Mutations in a minibinder against si:dkey-51e6.1 isoform X2

The binder covered the edge of a beta sheet, the adjoining sheet face and part of a nearby helix on si:dkey-51e6.1 isoform X2, a protein from the shark family Hemiscylliidae. The 87-residue starting design laid its third strand along that edge and set its two helices against the surface beside it. Nothing was measured: all structures and effects on binding came from structure prediction.

Target sequence, possibly one domain of the protein: MAGLSAVADVQIDPDGVFKYILVRVSRRGGSEHKDIVRGTKTAEFHNNIFEKLAPEMEKLELECKCLGGGKIDHNSKEKKIRVFGVSTVSYLLQFLRHSERVLGKQITPSLWKN

Starting binder sequence: QNVLRRIDNGKYSIEFVRDEETGKFSANIQLKDEDVILELIALAQLNFFESLKEEIESGSSSKYTEEDLEVVEYQIEFLEDFLESQQ

In silico complex, binder last:
Amino acid sequence: MAGLSAVADVQIDPDGVFKYILVRVSRRGGSEHKDIVRGTKTAEFHNNIFEKLAPEMEKLELECKCLGGGKIDHNSKEKKIRVFGVSTVSYLLQFLRHSERVLGKQITPSLWKN
Amino acid sequence: QNVLRRIDNGKYSIEFVRDEETGKFSANIQLKDEDVILELIALAQLNFFESLKEEIESGSSSKYTEEDLEVVEYQIEFLEDFLESQQ
């Protein structure tokens, strides 16, 4: 089973108003990645979507990082999508500020100045 | 509601909207080619963060401050890089 290629780009409910997350999925130990969207009416919180997704990616030896979120109003028969729900992104901004600055960047010697 | 910007072509249409009463942003998408859903969701996110940046810089944001600009700009760069890779 090919890891990243097996991960669908978009999985969202066909109809209704629901939360979605934007996620970067990466091969463990490599640089290859893709960005995907997941959204479902069954999620009370954005993190519920991530909590369901993360074990699935782990089985494929993939890492995942939530990079955004909001709400969708989807009408698949008319092919209409409304994207909204900015207040949930505040939570994500706080998450990015805390987690990625500590973990995701190396300070090079050329930046070490005072 | 107020439509701030509209893109309409053979593959899709998208309207970027600000609600005059709440100040909240949204995007209304009409697909003509379903293979672009991810790209359009990312574009809607980009429009939101660009609008938020302008509100913070102008001092009109009630919720975010200049301390948030670094994260907002990081997110803009991420979304721009993603959208460029889809061309």

Each step applied one or more mutations to the best design so far and was compared with it.

Step 1. Y64F removed the hydroxyl from a binder loop tyrosine that only grazed target Ser90. The predicted effect on binding was unfavorable. Phe64 had no consistent contact with the target, and the loss of so faint a touch did little to explain the result. The mutation was dropped.

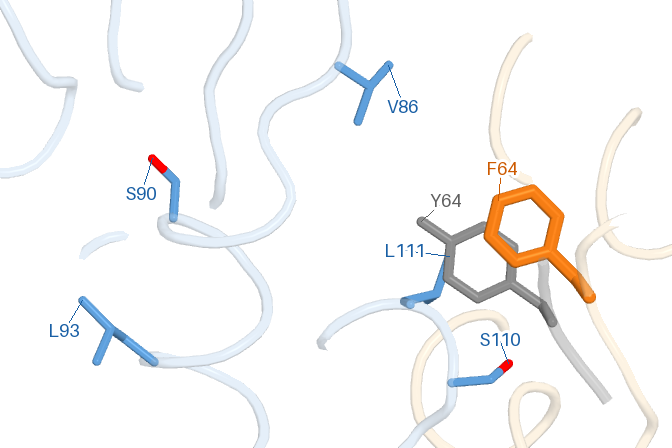
Y64F near target Val86, Ser90 and Leu93, with the old side chain in gray, the new one in orange and target residues in blue. Each close-up shows one of several predicted models, with close polar atoms joined by dashes; the text follows the consensus of the predictions, so the two can differ.

Step 2. Q30S/K63P/F78V altered the binder's third strand, a loop and the second helix. Gln30 had hydrogen-bonded to the backbone of target Glu78 and Lys79 and rested on Lys80, Lys63 had no regular partner, and Phe78 had lain against target Arg24, Asp35 and Leu67. In the model, the change seemed to hurt binding. Ser30 lost those hydrogen bonds, and Pro63 stayed out of contact. Val78 kept Leu67 and a backbone hydrogen bond to Arg24 but no longer reached Asp35. Either shortened side chain may have been costly, despite contacts gained elsewhere, and the set was discarded.

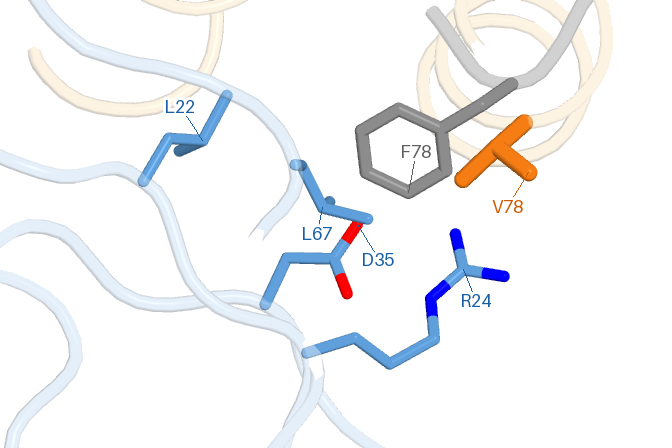
F78V with target Leu22, Arg24, Asp35 and Leu67.

Step 3. I41L moved the side-chain branch of a residue in the binder's first helix that sat against target Tyr20 and Val37. For binding to the target, it was predicted to be neutral. Leu41 kept both partners and also reached Ile72. This hydrophobic patch apparently accepted either isomer, and Ile41 stayed.

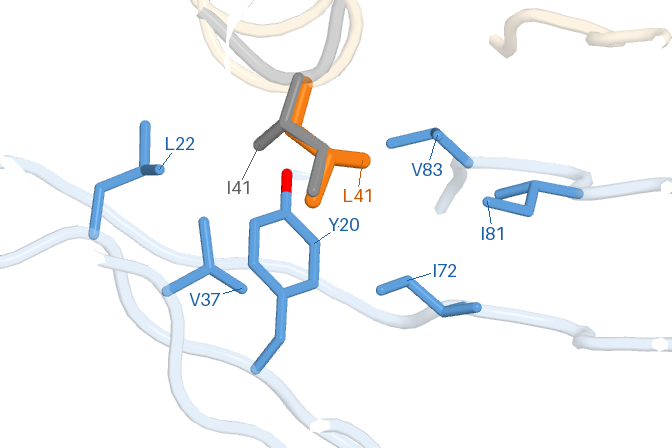
I41L among target Tyr20, Leu22, Val37, Ile72, Ile81 and Val83.

Step 4. S26P/A27M/E70Q changed two neighbors in the binder's third strand and a second-helix glutamate with no lasting target contact. Ser26 had rested on target Phe84, and Ala27 had paired its backbone with target Val83. Introducing these mutations sharply lowered the predicted affinity, and they were rejected. The model could not place the binder reliably, so no new contacts could be read. Proline lacks a backbone NH and suits strands poorly, while methionine needs more room than alanine, but the causes could not be separated.

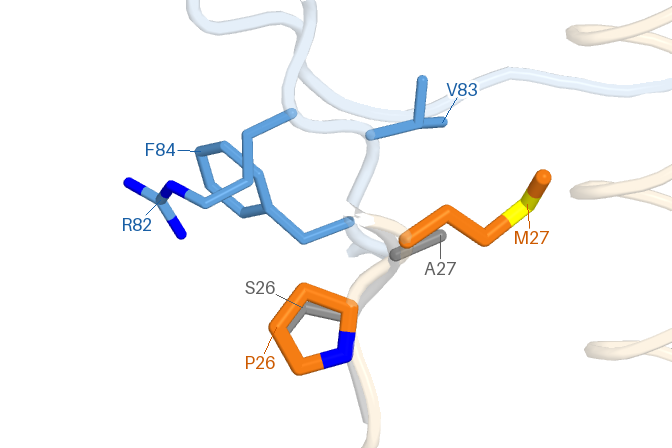
S26P and A27M beside target Arg82, Val83 and Phe84.

Step 5. S26E, made alone, put a longer, charged side chain where the binder's serine had met target Phe84. All told, the variant was predicted to bind far more weakly and was dropped. Yet Glu26 kept Phe84 and formed a salt bridge with target Arg82, so the contacts did not account for the loss. The position may need a small residue that is comfortable in a strand.

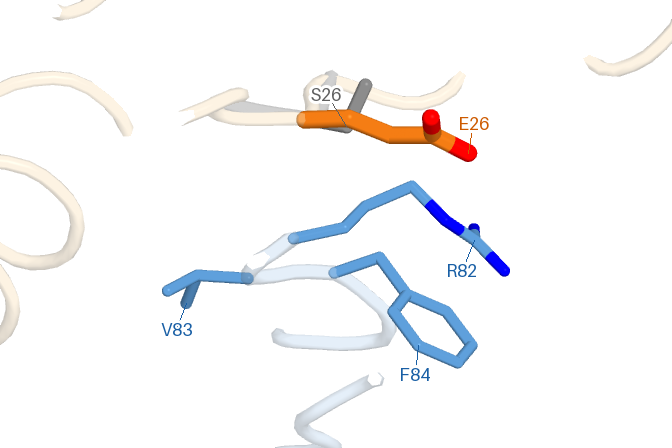
S26E with target Arg82, Val83 and Phe84.

Step 6. L38H/Y64M/E70I replaced the binder's first-helix leucine that lay on target Ile36 and Val37, along with Tyr64, which brushed target Ser90, and the unpartnered Glu70. The computed effect on binding was unfavorable. His38 touched target Asp9, Val10 and Val37 but not Ile36, while Met64 and Ile70 found no partners. Binder Gln45 also lost its hydrogen bond to the backbone of target Gly69. A polar ring may have fitted the leucine's site poorly, though it was not tested alone. None of the three was kept.

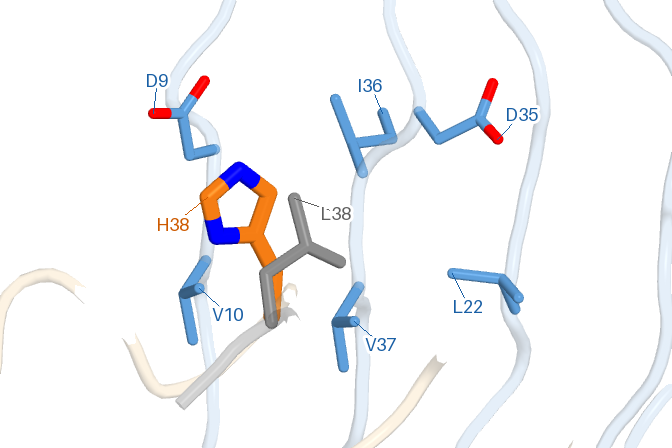
L38H with target Asp9, Val10, Ile36 and Val37.

Step 7. D68N/E70A/V71E fell within the binder's second helix. Of the original residues, only Val71 had a steady contact, with Leu93 on the target helix. The change seemed to hurt modelled binding and was set aside. The binder shifted, and Glu71 touched target Thr88 and hydrogen-bonded to Ser90 and the Val89 backbone, while Asn68 and Ala70 remained unengaged. A charge facing a hydrophobic leucine could have prompted the move, although the other mutations may have contributed.

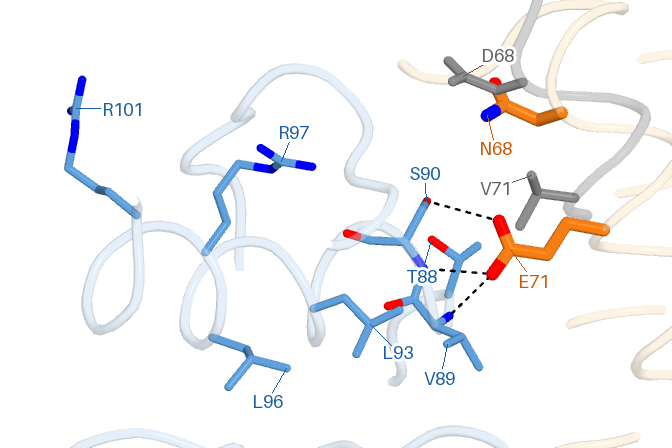
V71E and D68N near target Thr88, Val89, Ser90, Leu93 and Arg97.

Step 8. Q30K/K63Q/E70A replaced the binder glutamine that hydrogen-bonded to the backbone of target Glu78 and Lys79, plus two residues without regular contacts. For binding, the set was predicted to be detrimental, and it was not retained. Lys30 still lay on target Lys80 but made neither hydrogen bond, and Gln63 and Ala70 stayed clear of the target. As in step 2, losing the glutamine's amide was a plausible but unisolated cause. A positive charge beside two target lysines may have added to the cost.

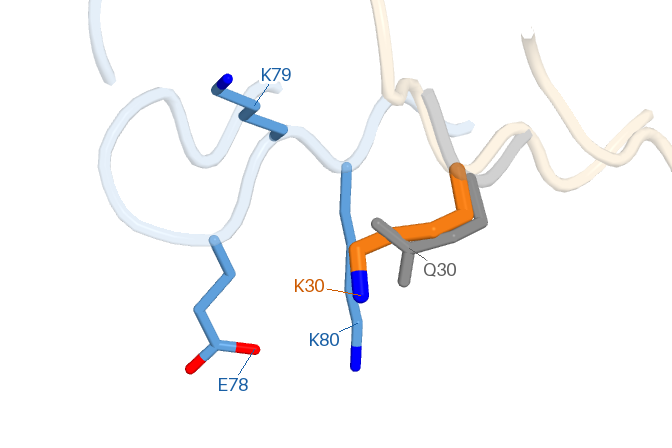
Q30K beside target Glu78, Lys79 and Lys80.

Step 9. F25Y/L38K/E70I changed binder Phe25, which skimmed target Phe84, Leu38, which covered target Ile36 and Val37, and the unengaged Glu70. Introducing them lowered the predicted affinity. Lys38 gained a salt bridge to target Asp9 and a hydrogen bond to the Asp35 backbone but left Ile36, and binder Ile37 lost target Val10. Tyr25 remained marginal and Ile70 made no contact. The new polar bonds may not have repaid the disturbed hydrophobic packing, and the set was dropped.

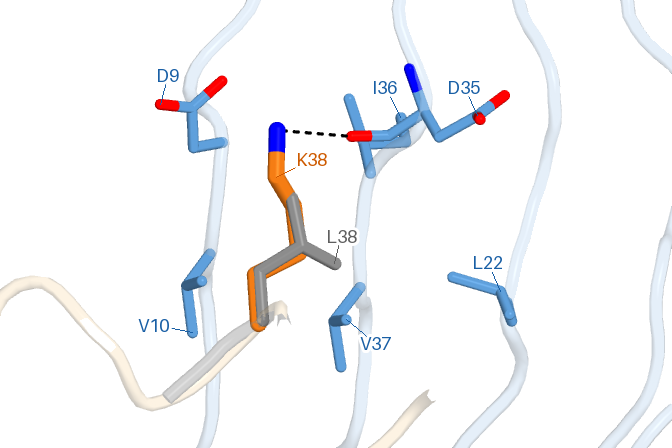
L38K with target Asp9, Val10, Asp35, Ile36 and Val37.

Step 10. A44L enlarged a residue of the binder's first helix that sat directly on target Val83. Overall, the variant was expected to bind much more weakly and was rejected. Leu44 still touched Val83, but the binder moved and, although it picked up other contacts, its Gln45 lost the hydrogen bond to target Tyr20. The space over Val83 was probably too tight for leucine.

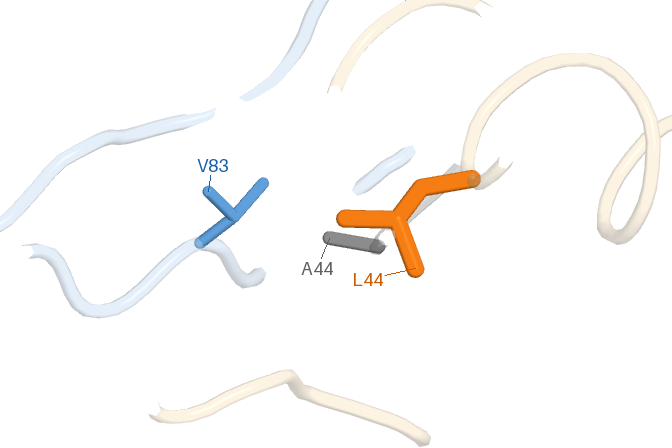
A44L next to target Val83.

Step 11. L38M exchanged the binder's branched leucine on target Ile36 and Val37 for a more flexible hydrophobic residue. The predicted effect on binding was unfavorable, even though Met38 kept both partners and added target Val10 and Asp35. The contacts offered no explanation. Since the histidine and lysine variants had also fared worse, leucine's compact shape may have mattered, and it stayed.

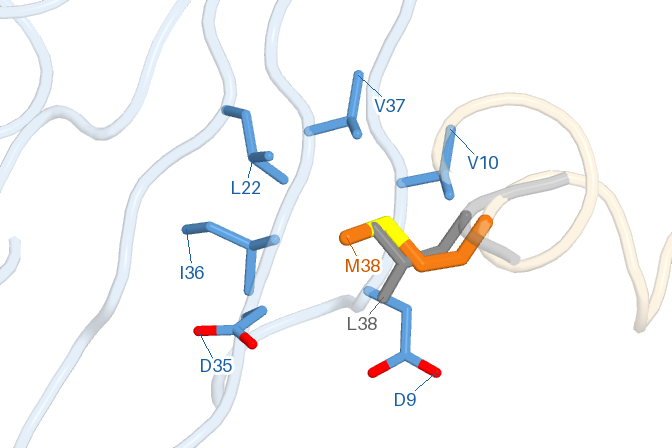
L38M with target Val10, Asp35, Ile36 and Val37.

Step 12. Q75L replaced a glutamine in the binder's second helix that hydrogen-bonded to the backbone of target Leu67. In the model, the change seemed to help binding. Leu75 packed against Leu67 instead, while binder Leu38, Gln45 and Phe78 gained contacts with target Asp9, Gly68 and Lys65, respectively. Covering a hydrophobic side chain was probably worth more here than a hydrogen bond that had to compete with water. This variant became the best design so far.

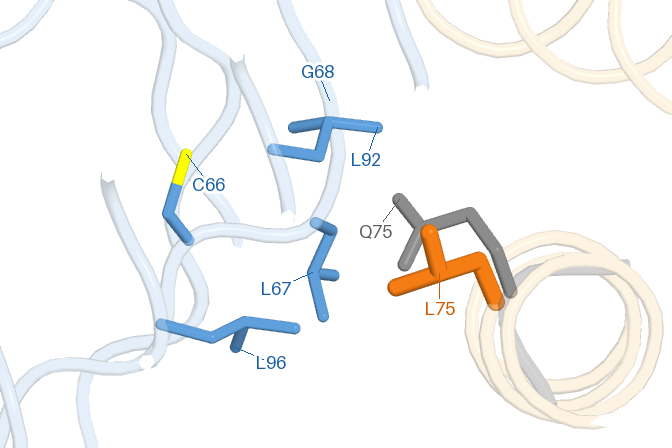
Q75L with target Cys66, Leu67, Gly68, Leu92 and Leu96.

Step 13. Q45N shortened a residue in the binder's first helix that hydrogen-bonded to target Tyr20 and the Gly69 backbone and lay on Gly68. For binding, it was predicted to be about neutral. Asn45 gave up the glycines but kept the Tyr20 bond and touched target Leu22. An amide able to reach Tyr20 may have been enough. Gln45 was retained.

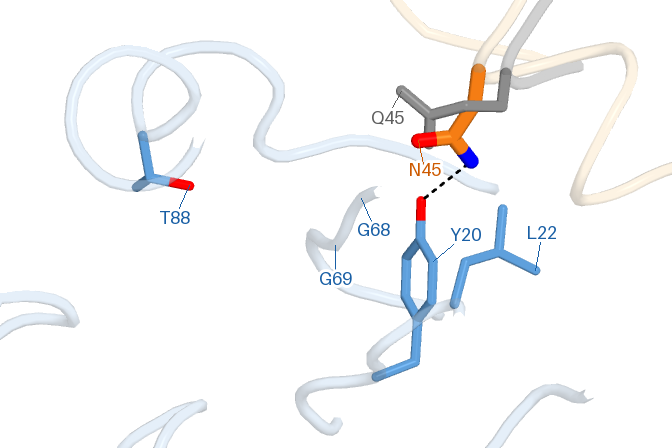
Q45N with target Tyr20, Leu22, Gly68 and Gly69.

Step 14. A42Y put a large ring in the binder's first helix where alanine had only just reached target Leu22. Introducing it lowered the computed affinity. Tyr42 packed on Leu22 and hydrogen-bonded to target Asp35, but the binder shifted. It made new contacts with target Tyr91 and Leu111, while its Leu38 left Asp9 and Ile36 and its Gln45 left Gly68. The ring likely pushed the helix out of position, and Ala42 stayed.

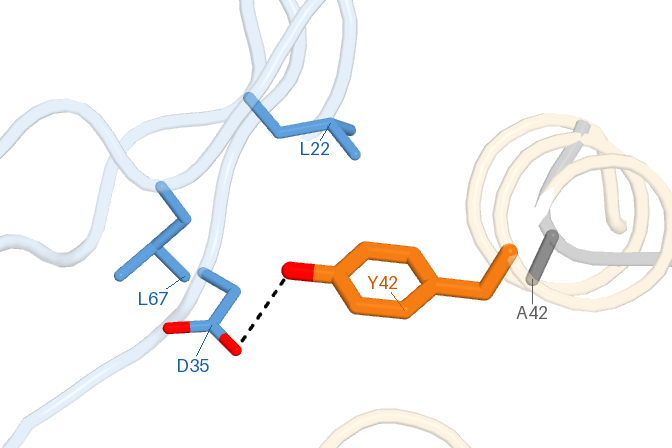
A42Y with target Leu22, Asp35 and Leu67.

Step 15. F25M replaced a ring in the binder's third strand that had only glancing contact with target Phe84 and Gly85. All told, the variant was predicted to bind about as well as before. Met25 was equally peripheral, and binder Ile41 picked up target Ile72. The side chain seemed to contribute little to the interface, and the mutation was not carried forward.

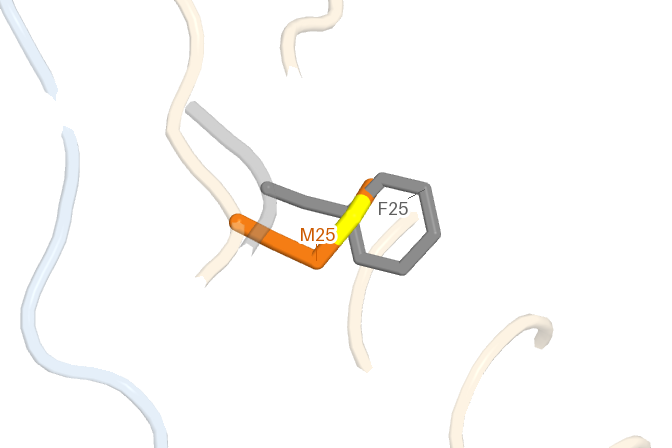
F25M, with no target residue near enough to be drawn.

Step 16. D81Q removed the charge from a residue in the binder's second helix that formed a salt bridge with target Arg24. The modelled effect on binding was essentially null. Gln81 hydrogen-bonded to the same arginine, suggesting that a neutral polar partner served about as well. Asp81 remained.

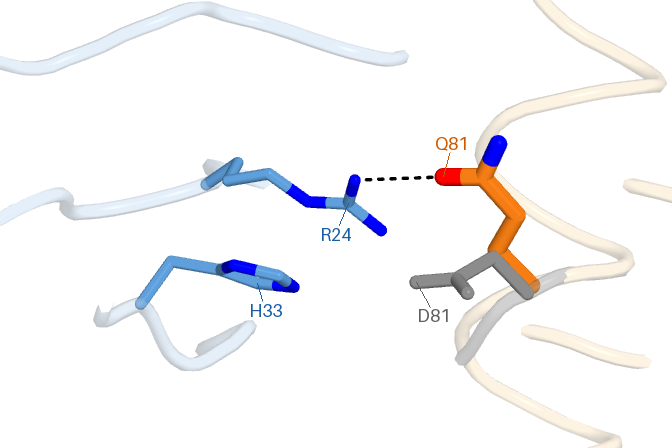
D81Q with target Arg24 and His33.

Step 17. Y64F/Y74E/S85E changed a binder loop and two second-helix positions. By then Tyr64 rested on target Val89, Tyr74 hydrogen-bonded to target Lys65, and Ser85 had no consistent partner. Together, the mutations seemed to help predicted binding, giving a new best design so far. Phe64 kept Val89, Glu74 formed a salt bridge with Lys65 despite lying near target Glu100, and Glu85 hydrogen-bonded to target His33. Binder Ile41 and Phe48 gained target Leu22 and Val89, respectively, and binder Asp68 paired with target Arg97. The glutamates plausibly complemented this part of the surface, but no single mutation could be credited. Y64F alone had been unfavorable in the starting design.

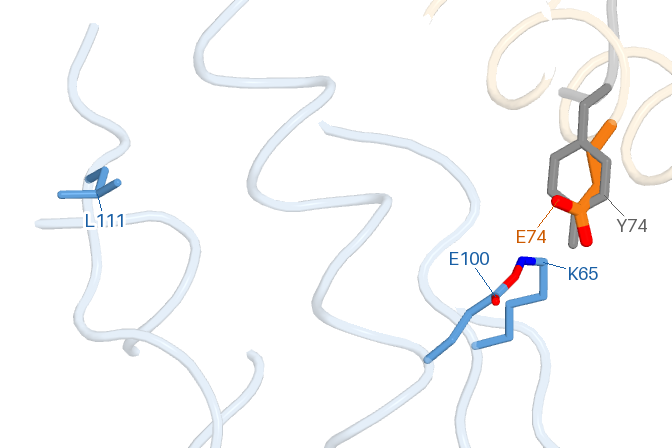
Y74E with target Lys65, Glu100 and Leu111.

Step 18. A27F added a bulky ring to the binder strand residue whose backbone paired with target Val83. For binding, it was predicted to be severely detrimental and was rejected. The backbone pairing survived and binder Leu31 reached target Ile81, but binder Ile41 lost target Leu22 and Phe48 lost Val89. The ring probably crowded the first helix away from the target, a need for space that also fitted the methionine variant of step 4.

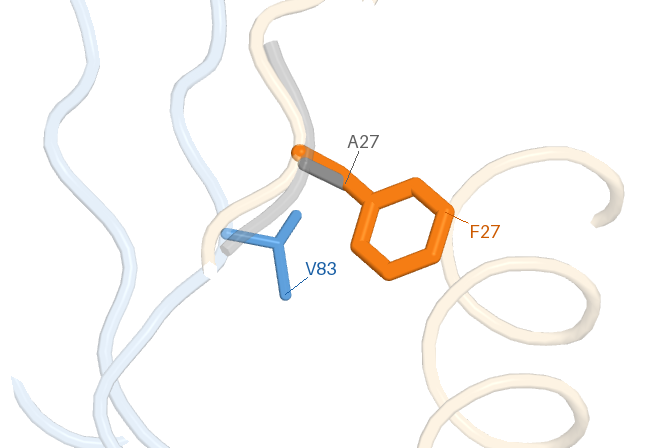
A27F next to target Val83.

The best design overall came from step 17. It carried Y64F/Y74E/Q75L/S85E and was predicted to bind better than the starting design, with a confidently modelled interface.

Final binder sequence: QNVLRRIDNGKYSIEFVRDEETGKFSANIQLKDEDVILELIALAQLNFFESLKEEIESGSSSKFTEEDLEVVEELIEFLEDFLEEQQ

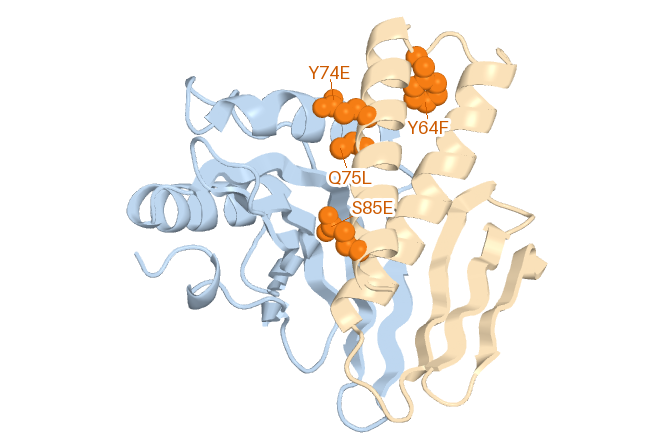
The whole final complex, with the target in pale blue, the binder in pale orange and the side chains that differ from the start as orange spheres.

The predictions favored a binder whose strand paired through Ala27, Ile29 and Leu31 with target Val83, Ile81 and Lys79, with serine at binder position 26 and, less certainly, glutamine at 30. In the first helix, they favored Leu38 on target Ile36 and Val37, isoleucine or leucine at 41, and an amide at 45 to meet target Tyr20. In the second helix, hydrophobic cover of target Leu67 by Leu75 gave the only gain traced to one mutation. Binder Phe78 and Leu79 shared that patch, while Phe48, Leu52, Phe64 and Val72 covered target Val89 and Leu93. Glutamates at binder positions 74 and 85, facing target Lys65 and His33, were supported only in combination with each other and Phe64.

The predictions argued most clearly against bulk in place of binder Ala27, Ala42 and Ala44 and against glutamate at 26. More tentatively, they disfavored polar or charged residues at 38, a charge at 71 and a smaller side chain at 78. Extra contacts, even salt bridges, did not by themselves improve predicted binding, and every variant that shifted the binder on the target fared worse.